Biochemist: The target is a DUF1801 domain-containing protein from a Microbacteriaceae bacterium: MRKLERDEAELYFDLIPKSQAEVLLDLRARLVKLAKAEEDLIISYQLPTIRVEGKNFLAFAAWKDFYSIYLLSGRLGEFIADELTQGDLDKSTLRFAWNERVTDKTLKLLIKAKKEELAAKAR

The starting binder is an antibody Fv: VH: EVQLVESGGGLMRPGGSLKLSCAASGFDIYYSSMSWVRQTPEKRLEWVAYIGEGDGDTYYADTEKGRFTISRDNAKNTLYLQLSSLKIEDTAMYYCVRSTSPLDGNLYWGQGTSVTVSS VL: DIKMTQSPSSMYASLGERVTFTCKASQDIEDYLSWFQQRPGKSPKTLIYRADDLADGVPSRFSGSGSGQDYSLTISSLEYEDMGVYFCLQQYNHHWTFGGGTKLELK

The predicted pose of the binder on its target:
């Protein structure tokens, strides 16, 4: 039931510094819009997660010195590594310093690659 | 390239304390989620403790809560498990485990260090 | 806690045979299910994660399937090096629980 997940998502952002919450809430809003998510946010594994077509799509998290976008894929990082222009990629985790705002160009790259992966698996 | 080497196991009496170490190489432990998993003499696998990347929230198995402490030293790239108030049922091979992402199970396992608790 | 049930506890198979392991969760775990192989005297090795994602360096004869509460690991054609114990793990939450394992022995 999505009410419990929304309550947990609200708590997550309440428990981090306001400046960090603002960065991640902006990221969330842009991801939901660009990915055309049917469900905007849940907490899976206690991390905020965007769902598309009933599947966990991308997740993200605040940490003390950085924030991360999780691709939720063992191989997706390999396929996009040469096209990335920002962030620190470690397999399927993309990390950013707090002063490095993820661009819409980067988000579109991630979303396109993830949608292609999920479409390939559905066939 | 990723290597996890556990050490610090040994033979202990009930009530004793022991600190396990896991030296990591090939990645920066600060940016990883890390766990301890143990294998009993009956070969059952049991999760023990978890520490998240960065500042890291910690989580513990219910039976270990209050007796064990997971921590790390980022400068040494080393994960620790402090075992206290040891019981005979804590006898196991203790594995250090790296997660490549907190939301997938692509786990990298160390070689293990043996802890035996007997009177 | 989420209970993970593997059965049978052991099985026998011949080289070249197709082998299937099963794992049942006590609730829907949304594909947060991994499979590990432990060869005699060795530490566990990840085979499959997120139900059907093949880990790096794992031969393509291994595959995972399932959803919800019911998951399977398949070896399409058994080889000598596949002997060992196979474990499943749920990572739906931080309180990880493992199945009891299934030992695979050659006939």
């Amino acid at each position: 039931m999505r009410k419990l997940e929304r309550d947990e998502a609200e708590l997550y952002f309440d428990l981090i510094p306001k400046s960090q919450a603002e960065v991640l809430l902006d990221l969330r809003a842009r991801l939901v819009k660009l990915a055309k998510a049917e469900e905007d946010l849940i907490i899976s594994y206690q991390l905020p997660t965007i769902r598309v077509e009933g599947k966990n799509f991308l997740a993200f998290a605040a940490w003390k010195d950085f924030y991360s976008i999780y691709l939720l894929s063992g191989r997706l990082g390999e396929f996009i590594a040469d096209e990335l222009t920002q962030g620190d990629l470690d397999k399927s985790t993309l990390r950013f310093a707090w002063n490095e705002r993820v661009t819409d160009k980067t988000l579109k790259l991630l979303i396109k690659a993830k949608k292609e992966e999920l479409a390939a698996k559905a066939r | 390239e990723v290597q996890l080497v556990e050490s610090g196991g040994g033979l202990m009496r009930p009530g004793g304390s022991l600190k396990l170490s896991c030296a990591a190489s090939g990645f920066d432990i600060y940016y990883s989620s890390m766990s301890w998993v143990r294998q009993t003499p009956e070969k059952r696998l049991e999760w023990v403790a978890y520490i998240g990347e960065g500042d890291g929230d910690t989580y513990y198995a219910d039976t270990e809560k209050g007796r064990f402490t997971i921590s790390r030293d980022n400068a040494k790239n080393t994960l620790y498990l402090q075992l206290s108030s040891l019981k005979i049922e804590d006898t196991a091979m203790y594995y250090c485990v790296r997660s490549t992402s907190p939301l997938d199970g692509n786990l990298y396992w160390g070689q293990g260090t043996s802890v035996t608790v007997s009177s | 806690d989420i209970k993970m049930t593997q059965s049978p506890s052991s099985m026998y198979a011949s080289l070249g045979e197709r082998v299937t392991f099963t794992c049942k969760a006590s609730q829907d775990i949304e594909d947060y299910l991994s499979w590990f192989q432990q060869r005699p005297g060795k530490s566990p090795k990840t085979l499959i994660y997120r139900a059907d994602d093949l880990a790096d360096g794992v031969p393509s004869r291994f595959s995972g399937s399932g959803s919800g509460q019911d998951y399977s690991l398949t070896i399409s054609s058994l080889e000598y090096e596949d002997m060992g114990v196979y474990f499943c793990l749920q990572q739906y939450n931080h309180h990880w629980t493992f199945g009891g394992g299934t030992k695979l022995e050659l006939k």

Where does it sit?

Structural biologist: Across a patch of strands and loops. Numbering is sequential along each chain; binder residues carry VH or VL, and the rest are the target's. CDR-H3 lies against Tyr45, Leu47, Tyr70 and Leu72, CDR-H1 covers Phe66, and CDR-H2 reaches Trp63. VL adds salt bridges to Arg51 and Lys121. All structures and outcomes here are computed predictions, untested by experiment. Each mutant is compared with the template, the best design so far.

Biochemist: What about VH Asp57Met with VH Thr100His?

Structural biologist: VH Asp57, in CDR-H2, has no steady contact; VH Thr100, in CDR-H3, touches Lys91 and makes a backbone hydrogen bond to Thr93. The pair is predicted to be advantageous and becomes the template. The methionine grazes Tyr45, Gln46 and Trp63, the histidine stays against Lys91, and VH Glu53 gains a salt bridge to Arg95. Methionine may suit that aromatic neighbourhood better than a charge, but neither swap can take sole credit.

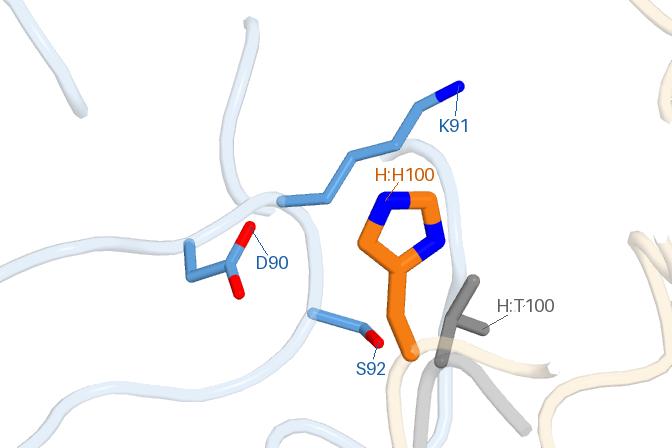
VH Thr100His near Asp90, Lys91 and Ser92, with the old side chain gray, the new one orange and target residues blue. In every panel, a dashed line is a polar contact in that particular model; the discussion ignores those that don't recur across predictions.

Biochemist: And VH Tyr31Phe with VL Glu30Asp?

Structural biologist: VH Tyr31 rests on Phe66 and Arg95. VL Glu30, in CDR-L1, pairs with Arg51, touches Lys55 and hydrogen-bonds to the Asn56 backbone. These swaps are expected to hurt badly. The phenylalanine keeps its packing but loses a backbone bond to Arg95, while the aspartate pairs only with Lys55, probably too short to reach Arg51.

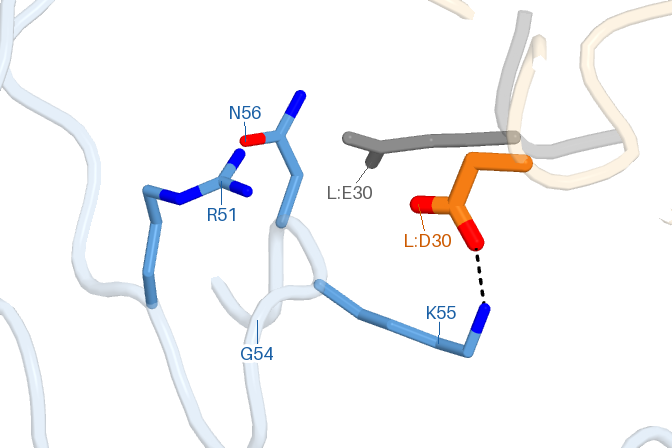
VL Glu30Asp beside Arg51, Gly54, Lys55 and Asn56.

Biochemist: What does VL His94Asn do?

Structural biologist: This CDR-L3 histidine leans on Tyr45, and replacing it is expected to reduce affinity. Asparagine still touches Tyr45, though an amide may cover the ring less well than an imidazole.

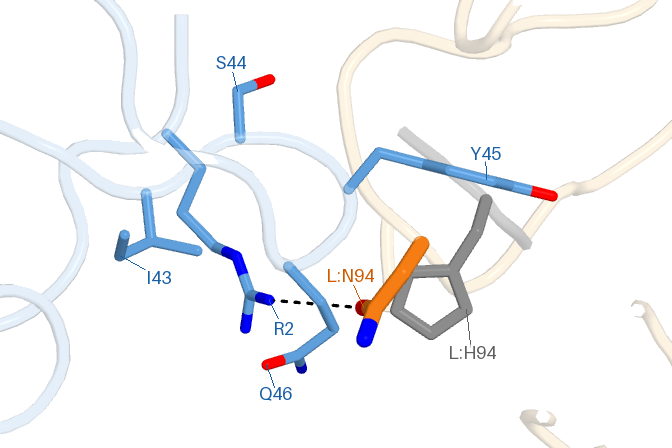
VL His94Asn with Ser44, Tyr45 and Gln46.

Biochemist: Suppose we remove a hydroxyl, with VH Tyr108Phe?

Structural biologist: VH Tyr108, at the end of CDR-H3, only brushes Lys91. The swap is predicted to be damaging. Phenylalanine makes no steady contact, but so small a loss hardly explains the result.

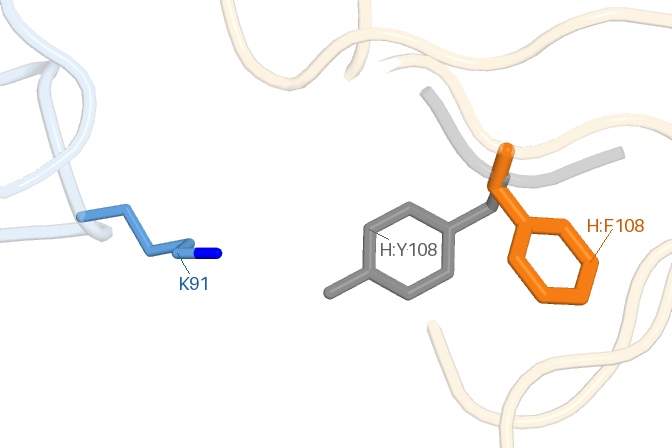
VH Tyr108Phe near Lys91.

Biochemist: How about VH Asp104Asn with VL Tyr49Gln?

Structural biologist: VH Asp104, in CDR-H3, skims Gly74 and Ser92; the framework residue VL Tyr49 lies on Gly74 and Arg75. Together the swaps are expected to hurt. Asparagine settles against Leu72 and Ser73, while glutamine retains only Gly74. Losing the ring against Arg75 could be the cost.

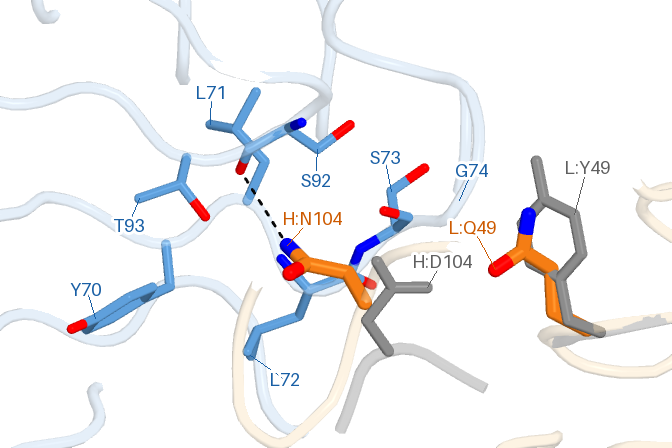
VH Asp104Asn and VL Tyr49Gln around Leu72, Ser73, Gly74 and Ser92.

Biochemist: And VH Leu103Asp with VL Asp53Asn?

Structural biologist: VH Leu103 sits against Tyr45 and Leu72, and VL Asp53, in CDR-L2, touches Arg75. This mutant is predicted to be severely damaging. The pose shifts, the new aspartate leaves Tyr45 for Tyr70, VH Glu53 loses Tyr70, and the asparagine hardly reaches Arg75. A carboxylate among hydrophobic side chains is probably costly, as may be removing an acid near Arg75.

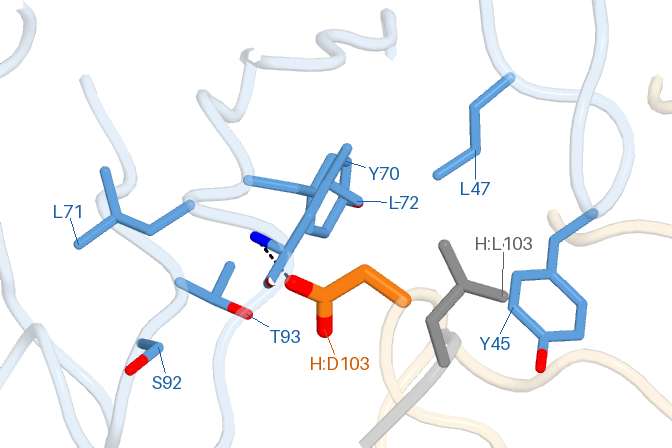
VH Leu103Asp among Tyr45, Leu47, Tyr70 and Leu72.

Biochemist: What happens with VL Glu30Arg and VL Tyr32Ala?

Structural biologist: The glutamate holds Arg51, Lys55 and Asn56, and the tyrosine touches Leu72. Changing both is expected to reduce affinity. In a shifted pose, the arginine pairs with Glu5 and Glu39 but sits close to Arg51, and the alanine meets Tyr45. Repulsion and lost aromatic surface may outweigh the new salt bridges.

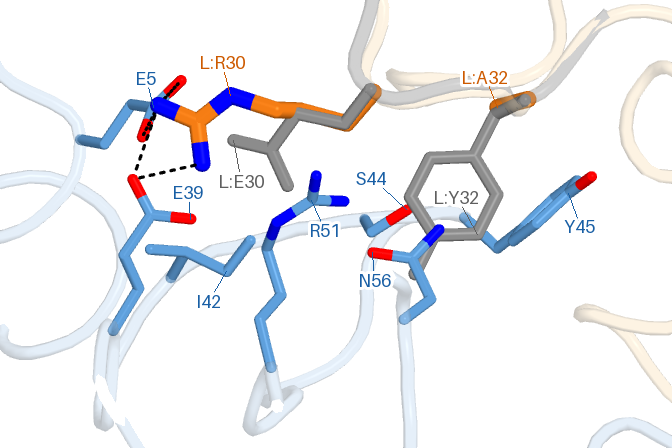
VL Glu30Arg and VL Tyr32Ala near Glu5, Glu39, Tyr45 and Arg51, with the old binder laid onto the new pose.

Biochemist: And VL Asp28Phe?

Structural biologist: That CDR-L1 aspartate has no stable partner on the target. The swap is expected to hurt. Phenylalanine finds no partner either, so its contacts offer no explanation.

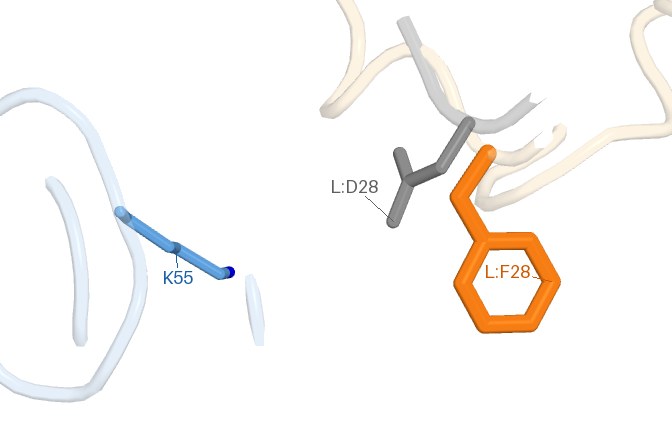
VL Asp28Phe near Lys55.

Biochemist: What about VH Ser101Gly with VL Gln91Asn?

Structural biologist: VH Ser101 touches Tyr70 and hydrogen-bonds to Ser92, while VL Gln91, in CDR-L3, just reaches Tyr45. The pair is expected to enhance affinity, so both swaps enter the template. Glycine makes little contact, and the asparagine's backbone bonds to Tyr45. VH Arg98 gains a salt bridge to Asp90, and VH His100 gains packing on Asp90 and a backbone bond to Thr93. Glycine may let CDR-H3 settle closer, though its contribution is not isolated.

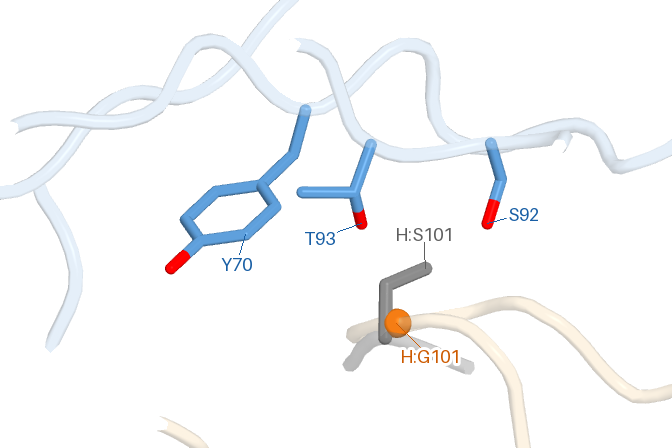
VH Ser101Gly beside Tyr70, Ser92 and Thr93.

Biochemist: How do VH Tyr59Phe and VH Gly101His fare?

Structural biologist: VH Tyr59, in CDR-H2, packs against Tyr45 and Gln46 and hydrogen-bonds to their backbone; the glycine skims Ser92 and Thr93. A large loss of affinity is expected. Phenylalanine keeps the packing without the bonds. Histidine reaches Tyr70 and Leu72, but CDR-H3 loses links to Asp90, Ser92 and Thr93, suggesting crowding.

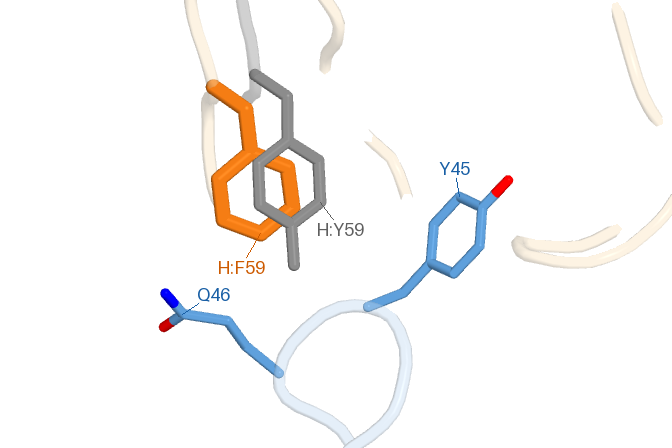
VH Tyr59Phe against Tyr45 and Gln46.

Biochemist: And VH Gly56Trp with VH Gly101Tyr?

Structural biologist: VH Gly56, in CDR-H2, grazes Trp63, and VH Gly101 lies by Ser92 and Thr93. These swaps are predicted to be highly damaging. Tryptophan meets Ile16 and Trp63 and tyrosine meets Tyr45, but the pose moves and the VH Arg98 bridge to Asp90 breaks. The rings probably need more room than the original pose offers.

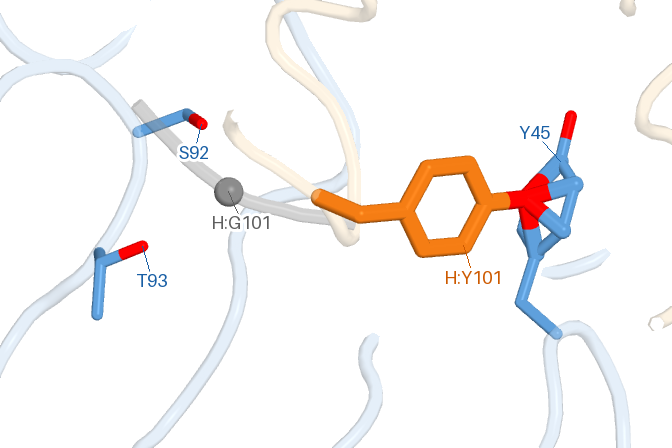
VH Gly101Tyr with Tyr45, Ser92 and Thr93.

Biochemist: What if VH Tyr31Phe is combined with VH Asp104Asn?

Structural biologist: The tyrosine covers Phe66 and Arg95, and the aspartate now hydrogen-bonds to Ser92. This combination is expected to hurt considerably. Phenylalanine preserves the tyrosine's contacts, but asparagine leaves Ser92, and VH Tyr30 loses its bond to Asp65. Both mutants containing VH Tyr31Phe fare very poorly, so the hydroxyl may matter, although it is never removed alone.

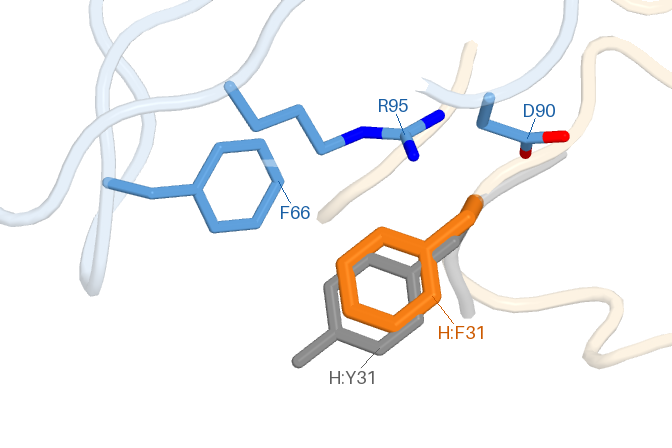
VH Tyr31Phe near Phe66, Asp90 and Arg95.

Biochemist: And VH Tyr30Arg with VH His100Glu?

Structural biologist: VH Tyr30 bonds to Asp65 and rests on Phe66; VH His100 engages Asp90, Lys91 and Thr93. The mutant is predicted to be damaging. Arginine forms a salt bridge with Asp65 and glutamate with Lys91, but their contacts with Phe66, Asp90 and Thr93 go. Exposed charge pairs seem a poor trade for that packing and hydrogen bonding.

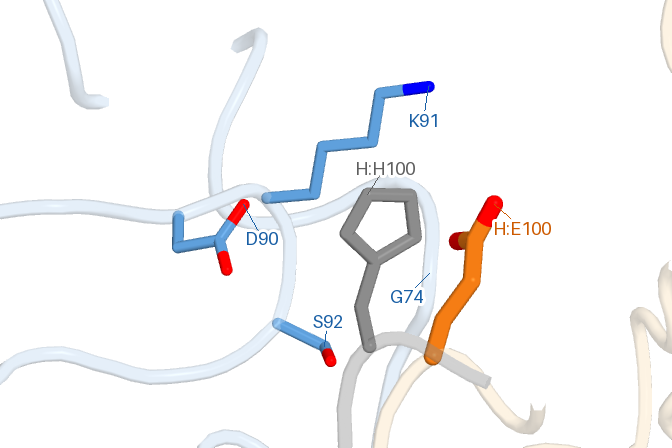
VH His100Glu near Asp90, Lys91 and Ser92.

Biochemist: What does VH Gly56Arg do alone?

Structural biologist: The glycine has only that light contact with Trp63. Replacing it is expected to reduce affinity sharply. Arginine lies on Trp63 and bonds to Gln20, yet CDR-H3 loses contacts with Asp90 and Ser92. As with tryptophan, bulk here may disturb the fit, or the turn may need glycine's flexibility.

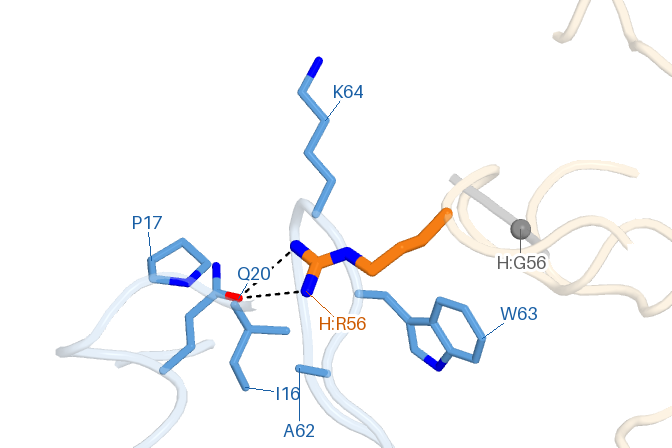
VH Gly56Arg near Ile16, Gln20 and Trp63.

Biochemist: And VH Ser32Asp?

Structural biologist: This CDR-H1 serine just brushes Arg95. The swap is expected to hurt. Aspartate lands near Asp90, and CDR-H3 loses its salt bridge there along with bonds to Ser92 and Thr93. Repulsion between the acids is the likely cause.

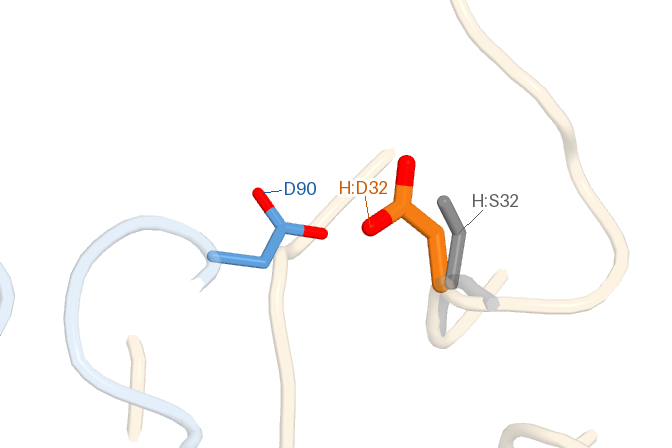
VH Ser32Asp beside Asp90.

Biochemist: What about VH Leu103Gln?

Structural biologist: The leucine is nestled against Tyr45 and Leu72. This swap is expected to help and is carried forward. Glutamine keeps both contacts and adds a hydrogen bond to Asn56, while VL Tyr32 gains contact with Leu72 and VL Tyr49 with Arg75. Unlike the short, charged aspartate, it apparently has the length to pack while offering a neutral polar tip.

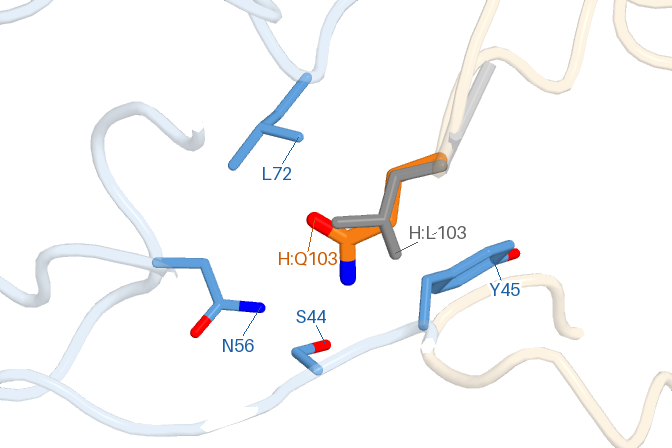
VH Leu103Gln among Ser44, Tyr45, Asn56 and Leu72.

Biochemist: Which design is best overall?

Structural biologist: That one, with VH Asp57Met, VH Thr100His, VH Ser101Gly, VH Leu103Gln and VL Gln91Asn. It is predicted to be far better than the start, with a confidently modelled interface: VH: EVQLVESGGGLMRPGGSLKLSCAASGFDIYYSSMSWVRQTPEKRLEWVAYIGEGDGMTYYADTEKGRFTISRDNAKNTLYLQLSSLKIEDTAMYYCVRSHGPQDGNLYWGQGTSVTVSS VL: DIKMTQSPSSMYASLGERVTFTCKASQDIEDYLSWFQQRPGKSPKTLIYRADDLADGVPSRFSGSGSGQDYSLTISSLEYEDMGVYFCLQNYNHHWTFGGGTKLELK

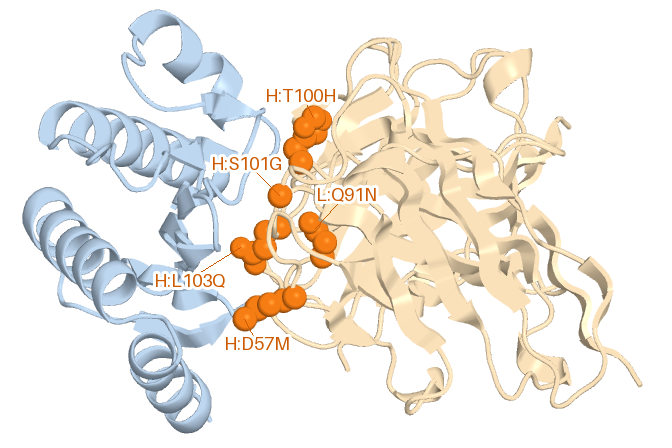
The final complex, with the target pale blue, the binder pale orange and side chains that differ from the start as orange spheres.

Biochemist: So what does this target want from a binder?

Structural biologist: The predictions favor surrounding Tyr45 with rings and hydrogen bonds, from VH Tyr50, VH Tyr59, VH Pro102, VL His94 and VL Trp96, and with VH Gln103 reaching on to Asn56. They favor tyrosines at VH 30 and 31 over Phe66, VH Met57 against Trp63, and VL Tyr49 against Arg75. The stretch from Asp90 to Thr93 is held by VH Arg98, VH His100 and VH Asp104. Acids suit VH 53 near Arg95, VL 30 near Arg51, and VL 52 and 53 near Lys121.

They disfavor bulk at VH 56 and 101, acids at VH 32 and 103, and trimming away tyrosine hydroxyls, though several of these lessons rest on paired swaps. A new contact appears to help only when the existing fit survives it.